# Reading a minibinder interface with dimethyladenosine transferase

The target is dimethyladenosine transferase from Actinomycetota, or possibly one domain of it: MTRQVSASRVVEAPAREIFELLADPANHPVIDGSGTVRGSRSTGPRRLEQGSRFGMDMRLGLPYRILNTVVEFEDGRKIAWRHFAGHRWRWELDDLGDGRTEVTETFDWSTARFPKVIELLGFPARNREGIEATLDRLPGMFPRAT

The starting design is an 81-residue minibinder: NDITTSAGDVLDLKRFFGRAILAARPPPSKLRALLQIVRDSYDEARRKRAVSGGDEAERADQDIEEAEYLARLLKRLLRAS

Folding the sequences together gives this model.
């Protein structure tokens, strides 16, 4: 059983621009389509890299705070962070040329500490819907190059 | 500890899953399935603890504590259902 869900979208923006948006946690609440990401806890300018830790204000019925750690990093191409429950959010950018990028977001719970709890609570289906909503928002963050 | 705290904040793993369970409001059949999963995880953590030292023992102790917390919550919810 594969414990990940993902979706992809072609975005009219260079991969570098999309990556820099993702590498700044202040942008995460703006692009979040799930409604659970409420704010960044980072202070001052911060660009994420391998091993970076960043806080995020969340809501799931009630407000709460989490700490994420960047665990996968290929500058300009891939960034993923691990929630302390062990699951990962992963972004992958495939530069198509001509100012276009195929963007993939993945929720990966293969590394979660209680993966069957995640499954029984319906997080995979909910998070797939959140991924789709986030990918619908993402193109609007990049004015057309024309 | 690196995690900030205030009223309503999730501070650790067991509080996160506990909050997720309460928000999902699972029916009794799902609560029983969750409880079985948590009991299996508890048993696994106990077996690992029995043969572990150092960092592995600490992680197993954390898993035991987390499973105990979740089991107590799930049992309370089943009694209330």
């Amino acid at each position: 059983m594969t414990r990940q869900v993902s979706a992809s979208r072609v975005v009219e923006a260079p991969a570098r621009e999309i990556f820099e948006l993702l590498a700044d946690p202040a942008n995460h609440p703006v692009i979040d389509g799930s409604g659970t990401v409420r704010g960044s806890r980072s202070t001052g300018p911060r660009r994420l890299e391998q091993g970076s830790r960043f806080g995020m204000d969340m809501r799931l019925g009630l407000p709460y705070r989490i700490l994420n750690t960047v665990v996968e990093f290929e500058d300009g191409r891939k960034i993923a962070w691990r929630h302390f429950a062990g699951h990962r959010w992963r972004w992958e950018l495939d530069d198509l040329g001509d100012g276009r990028t195929e963007v993939t977001e993945t929720f990966d719970w293969s590394t979660a500490r209680f993966p069957k709890v995640i499954e029984l609570l319906g997080f995979p289906a909910r998070n797939r819907e959140g991924i789709e909503a986030t990918l619908d928002r993402l193109p609007g963050m990049f004015p057309r190059a024309t | 500890n690196d995690i900030t705290t205030s009223a309503g904040d999730v501070l650790d793993l067991k509080r996160f899953f506990g909050r997720a369970i309460l928000a999902a409001r699972p029916p009794p059949s799902k609560l029983r399935a969750l409880l079985q999963i948590v009991r299996d995880s508890y048993d696994e953590a106990r077996r690992k603890r029995a043969v572990s030292g150092g960092d592995e023992a600490e992680r197993a102790d954390q898993d035991i504590e987390e499973a105990e917390y979740l089991a107590r919550l799930l049992k309370r919810l089943l009694r209330a259902s």

The site on the target includes loop residues Phe84, Ala85, Arg113 and Phe114, strand residues Tyr64 and His83, and a largely hydrophobic helical stretch from Lys116 to Phe123. Binder helix 1 spans these regions, helix 2 lies along the helical stretch, and helix 3 meets the target's Arg113 and Phe114. All structures and changes in binding here are predictions, not measurements.

## Round 1: E66W

Q: What happens when E66W puts tryptophan on helix 3?

A: The substitution is predicted to be helpful and is kept. Binder Glu66 forms a salt bridge with target Arg113 and touches Phe114, whereas tryptophan rests against both. Its broad ring probably repays the lost charge pairing.

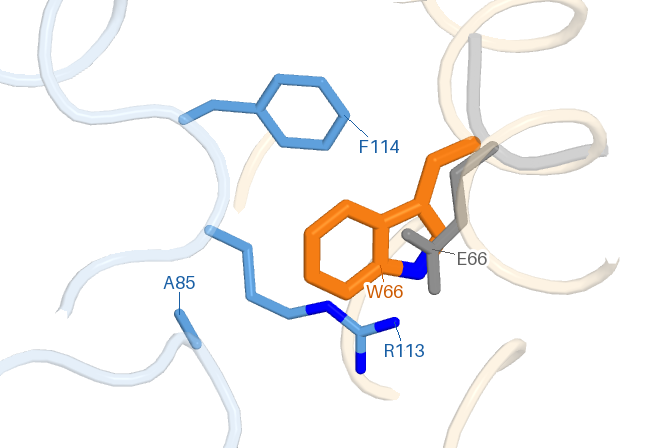
E66W beside target Ala85, Arg113 and Phe114, with the old side chain gray, the new one orange and target residues blue. In every panel, a dashed line is a polar contact in that particular model; the text counts only contacts that most of the models share.

## Round 2: A33I

Q: How does A33I, a larger side chain on helix 2, fare?

A: It is predicted to be harmful, so alanine stays. Isoleucine turns a glancing contact with target Leu120 into real packing, which leaves the setback unexplained.

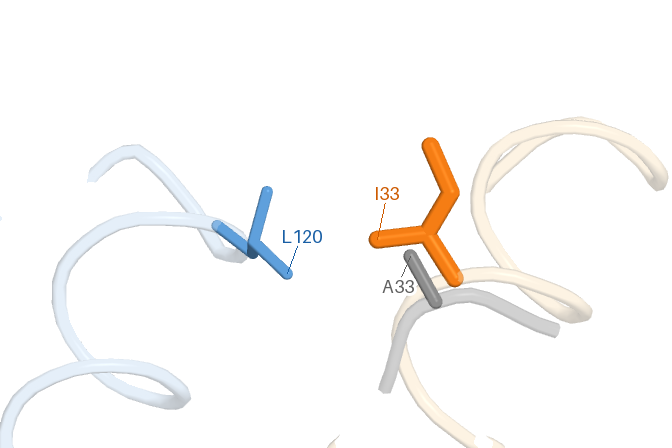
A33I beside target Leu120.

## Round 3: F16A+W66V

Q: What comes of removing aromatic rings from helices 1 and 3 with F16A+W66V?

A: Predicted to be helpful, the pair is carried forward. Binder Phe16 contacts target Tyr64, His83, Phe84, Ala85 and His87, while alanine only grazes His83. Valine keeps target Phe114 but releases Arg113. New contacts may compensate: binder Arg59 gains a backbone hydrogen bond to target Arg113, and binder Asp63 meets target Phe114. Neither substitution can be credited alone.

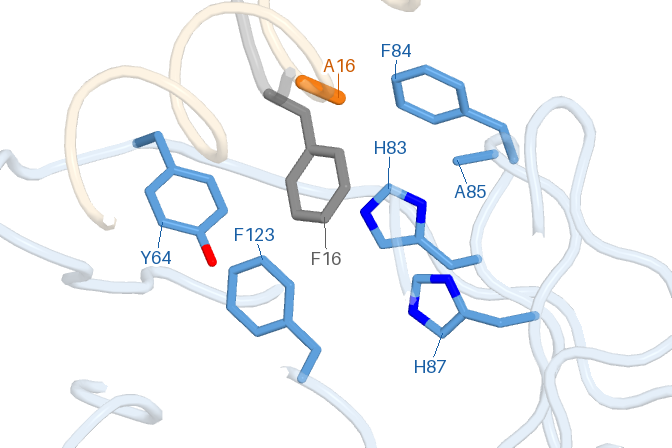
F16A among target Tyr64, His83, Phe84, Ala85, His87 and Phe123.

## Round 4: L34F+I37L

Q: What if L34F+I37L reshapes two hydrophobic residues on helix 2?

A: The pair is predicted to be very harmful and is dropped. Binder position 34 loses target Val117, position 37 loses target Leu120, and helix 1 sheds contacts too. Shape seems to matter here beyond hydrophobicity.

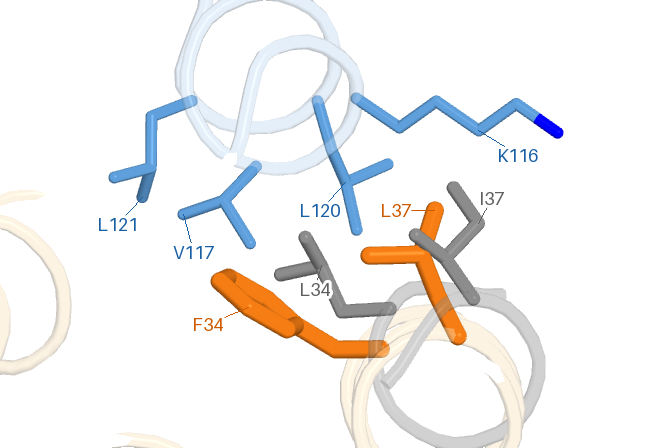
L34F+I37L with target Lys116, Val117, Leu120 and Leu121.

## Round 5: K30Y

Q: What does K30Y do on helix 2?

A: Tyrosine is predicted to be harmful, and lysine remains. Both lie against target Leu120, and tyrosine adds a hydrogen bond to its backbone. Binder Leu34 loses target Val117, however, which may outweigh that gain.

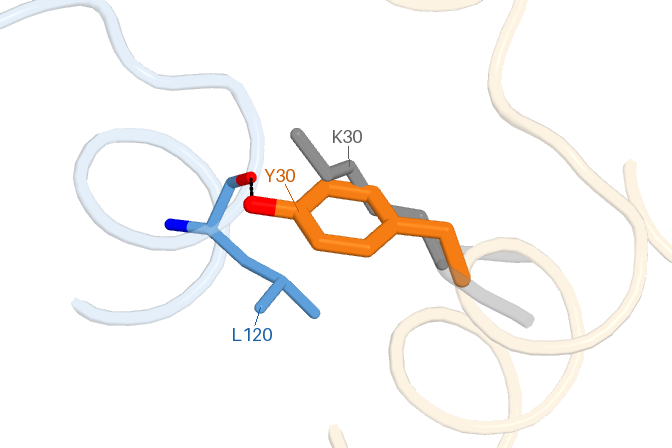
K30Y next to target Leu120.

## Round 6: I21W

Q: How does helix 1 respond to I21W?

A: The change is predicted to be very harmful and is discarded. Binder Ile21 sits against target Leu121, but the tryptophan variant cannot be placed reliably. The ring may be too bulky for this spot.

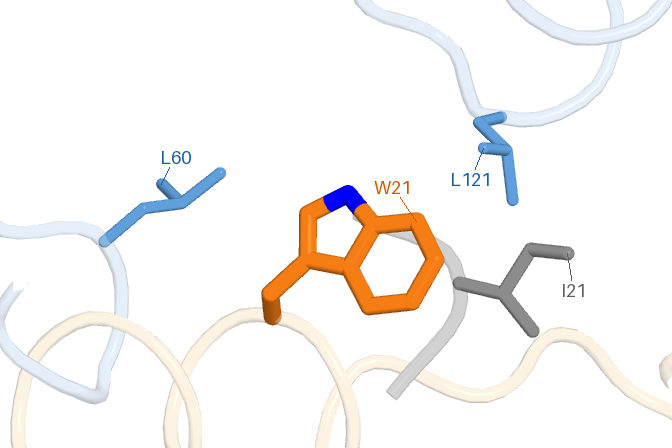
I21W, overlaid on the earlier pose, with target Leu60 and Leu121.

## Round 7: L13M

Q: What follows when L13M puts an unbranched side chain on helix 1?

A: Methionine is predicted to be helpful and joins the best design so far. It retains leucine's contacts with target Phe84, Ala85 and Arg113 and reaches Phe114, while binder Phe17 gains target Phe84. Its flexibility plausibly improves the fit between these loops.

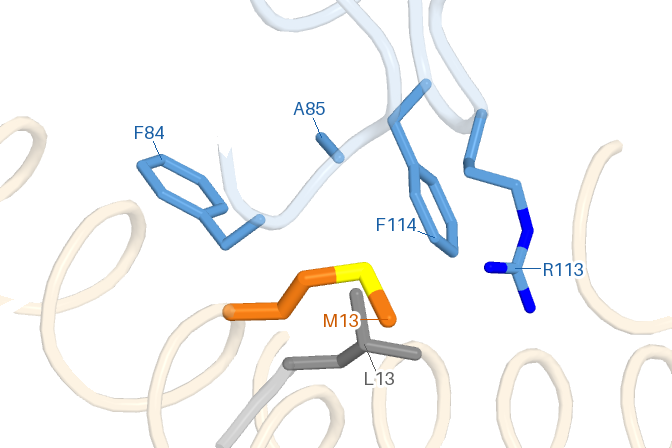
L13M among target Phe84, Ala85, Arg113 and Phe114.

## Round 8: L34D+Q62R

Q: What is the effect of L34D+Q62R, which adds charges to helices 2 and 3?

A: The effect is predicted to be very harmful, so neither is kept. Binder Leu34 normally touches target Val117, Leu120 and Leu121, and binder Gln62 hydrogen-bonds to target Arg113. The variant has no dependable placement. Burying aspartate in a hydrophobic patch is a likely cost, though arginine may contribute.

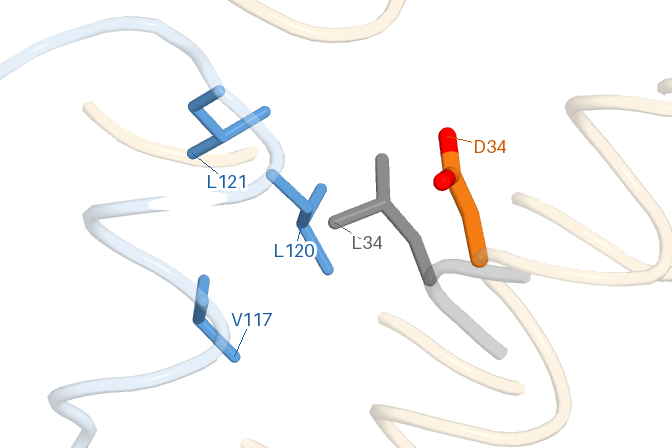
L34D with target Val117, Leu120 and Leu121.

## Round 9: Q62M+D63P

Q: How do the neighbouring substitutions Q62M+D63P fare on helix 3?

A: They are predicted to be very harmful and are set aside. Methionine meets target Phe114, but the hydrogen bond and salt bridge to target Arg113 disappear, and the binder shifts. Proline, lacking a backbone amide hydrogen, may also distort the helix.

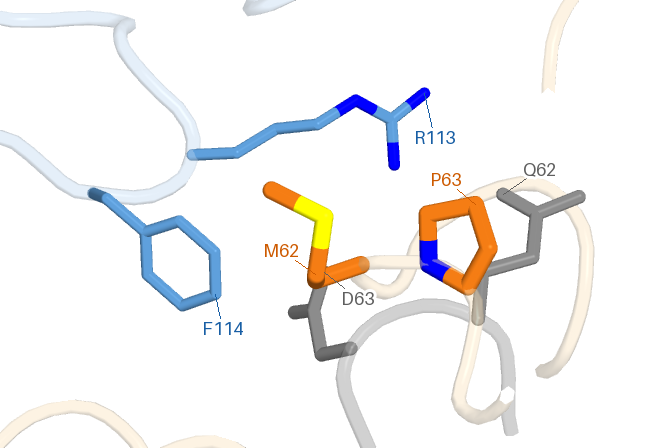
Q62M+D63P beside target Arg113 and Phe114.

## Round 10: D9L+A16F

Q: What happens when D9L+A16F makes helix 1 more hydrophobic?

A: Together they are predicted to be helpful, and both stay. Leucine settles on target Phe84, which aspartate only brushes. Phenylalanine extends alanine's contact with target Phe84 to His83, Ala85 and Phe123. This packing apparently outweighs contacts lost by binder Met13 and Phe17, though each substitution's share is unknown.

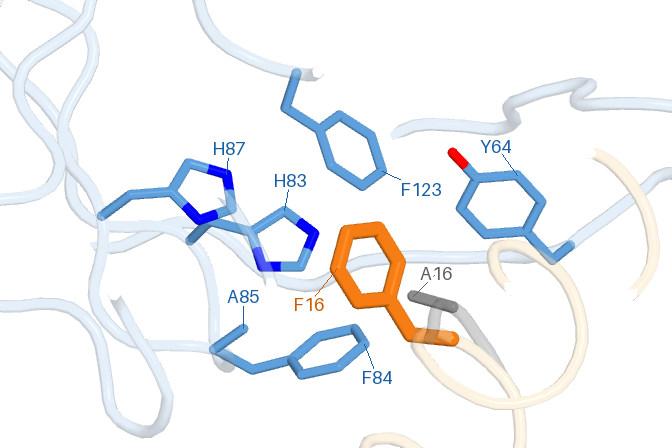
A16F among target Tyr64, His83, Phe84, Ala85, His87 and Phe123.

## Round 11: I21T

Q: What about I21T, a smaller, polar residue on helix 1?

A: Threonine is predicted to be very harmful, so isoleucine stays. The binder adopts a different pose, exchanging this position's packing against target Leu121 for a backbone hydrogen bond to target Arg126. Taken with I21W, this suggests a need for a medium-sized hydrophobic residue.

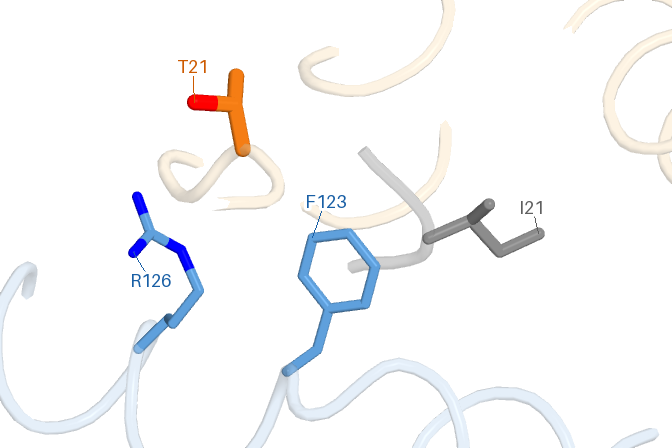
I21T, with the designs superposed, near target Phe123 and Arg126.

## Round 12: D12F+F17H

Q: Where does D12F+F17H on helix 1 leave the design?

A: The pair is predicted to be harmless, with no real gain, and is not adopted. Binder position 12 touches target Phe84 either way. Histidine keeps target Phe114 but loses Ala85, Val117 and Ile118. The substitutions might offset each other, but the contacts do not establish that.

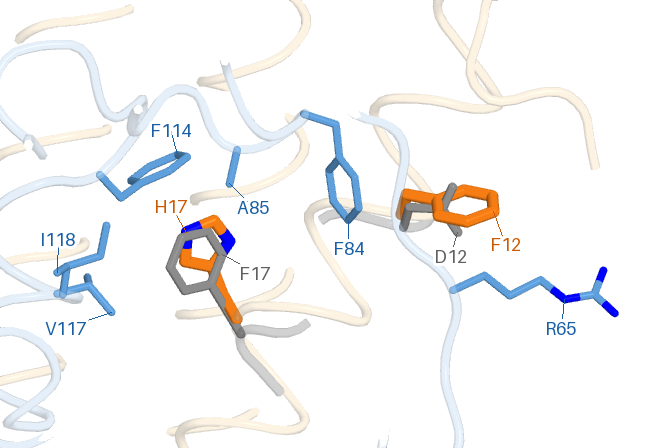
D12F+F17H with target Arg65, Phe84, Ala85, Phe114, Val117 and Ile118.

## Round 13: A20Y+V66Y

Q: What do two tyrosines, A20Y+V66Y, do on helices 1 and 3?

A: Predicted to be very harmful, they are dropped. Binder Tyr20 reaches beyond target Phe123 to Leu60 and Leu121, and binder Tyr66 keeps target Phe114, but the pose shifts and binder Phe17 loses that same residue. Since position 66 accepts tryptophan in round 1, crowding at position 20 is the likelier cause.

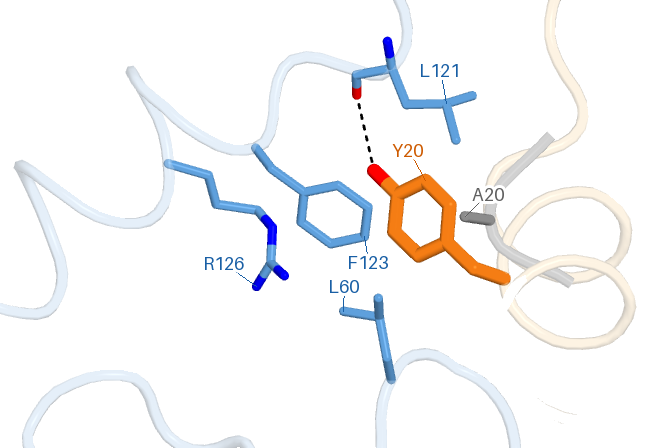
A20Y among target Leu60, Leu121, Phe123 and Arg126.

## Round 14: I37V

Q: What comes of trimming a helix 2 side chain with I37V?

A: Valine is predicted to be harmless, and the best design so far stands. Both β-branched residues contact target Lys116 and Leu120, so the extra carbon seems dispensable. Binder Lys30 gains a hydrogen bond to the backbone of target Leu120, without evident benefit.

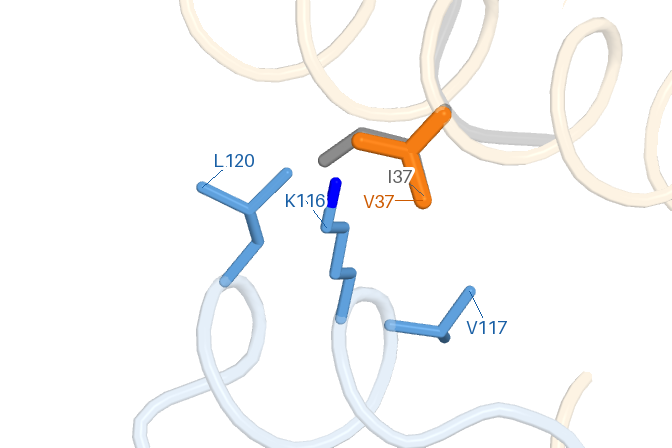
I37V beside target Lys116, Val117 and Leu120.

## Round 15: L9Y+I37Q

Q: How does L9Y+I37Q, adding polar groups to helices 1 and 2, turn out?

A: The combination is predicted to be harmful and is left behind. Tyrosine keeps target Phe84 and hydrogen-bonds to Arg113, while glutamine still touches target Lys116 and Leu120. The contacts do not explain the decline, though shielding polar groups from water may be costly.

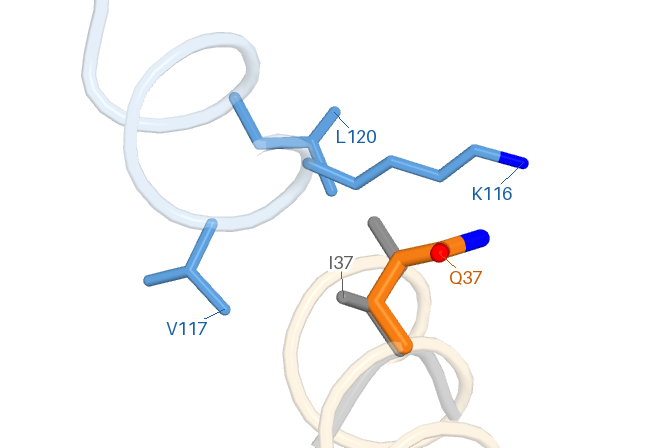
I37Q beside target Lys116, Val117 and Leu120.

## Round 16: F16K+A24E

Q: What if F16K+A24E places opposite charges on helix 1?

A: This is predicted to be very harmful and is not retained. Lysine touches target Leu60 and Phe123 but abandons His83, Phe84 and Ala85. Glutamate forms a salt bridge with target Arg126, whereas alanine skims target Leu121. The binder shifts, perhaps accommodating the charges at the expense of fit.

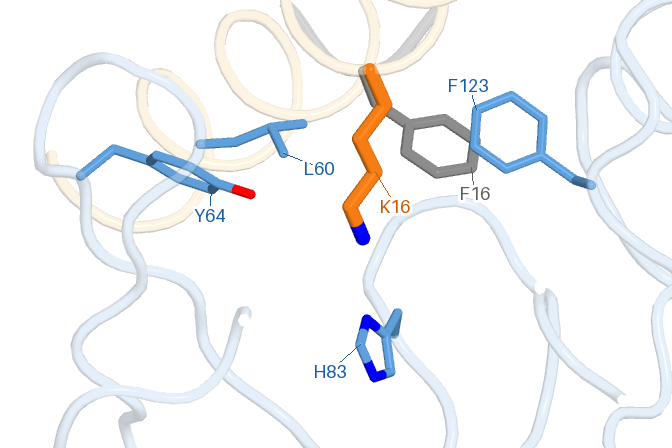
F16K, with the designs superposed, near target Leu60, Tyr64, His83 and Phe123.

## Round 17: D12M+D63T

Q: What results when D12M+D63T removes acids from helices 1 and 3?

A: The pair is predicted to be harmless but no improvement, so both aspartates remain. Methionine preserves the contact with target Phe84. Threonine keeps target Phe114 and replaces the salt bridge to Arg113 with a hydrogen bond, which may suffice.

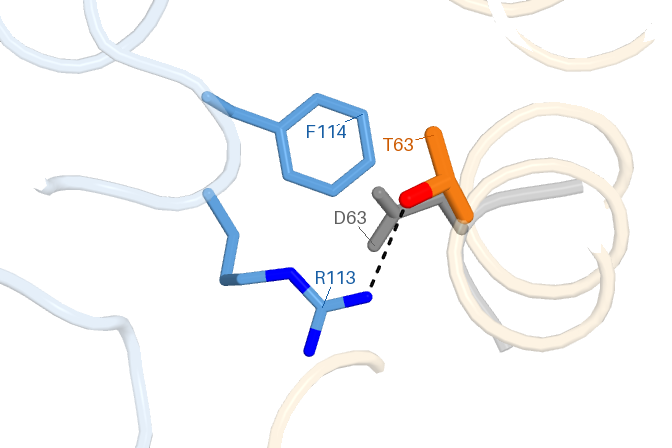
D63T beside target Arg113 and Phe114.

## The resulting design and the target's preferences

The best design overall carries D9L+L13M+E66V and is predicted to bind far better than the start: NDITTSAGLVLDMKRFFGRAILAARPPPSKLRALLQIVRDSYDEARRKRAVSGGDEAERADQDIEVAEYLARLLKRLLRAS

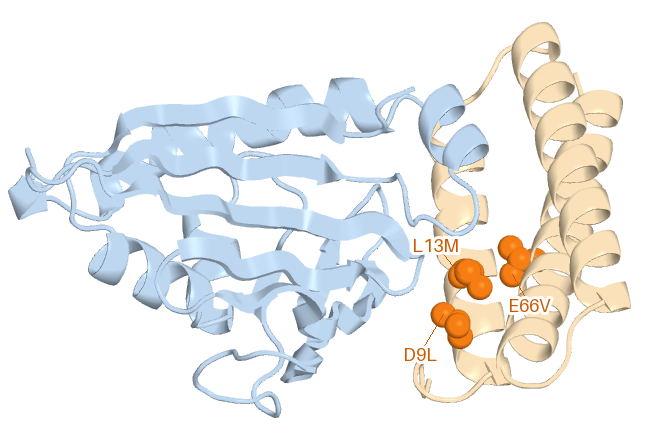
The final complex, with the target pale blue, the binder pale orange and side chains that differ from the start as orange spheres.

The predictions favor a hydrophobic face on helix 1. Binder Leu9, Met13 and Phe16 gather around target Phe84, and binder Phe17 reaches target Phe114, Val117 and Ile118, although neither phenylalanine appears indispensable in paired substitutions. Binder position 21 is best served by isoleucine against target Leu121, and position 20 probably by a small residue.

On helix 2, they favor Leu34 and isoleucine or valine at 37, facing target Leu120 and its neighbours, with binder Lys30 and Ala33 left alone. On helix 3, they favor a hydrophobic residue at 66 against target Phe114, and polar partners for target Arg113 at binder positions 62 and 63.

They disfavor a bulky or polar residue at binder position 21 and, on the weaker evidence of pairs, charge at 16 or 34, rings at 20 or 34, and proline at 63. Extra contacts are a poor trade in these predictions when the binder shifts to make them.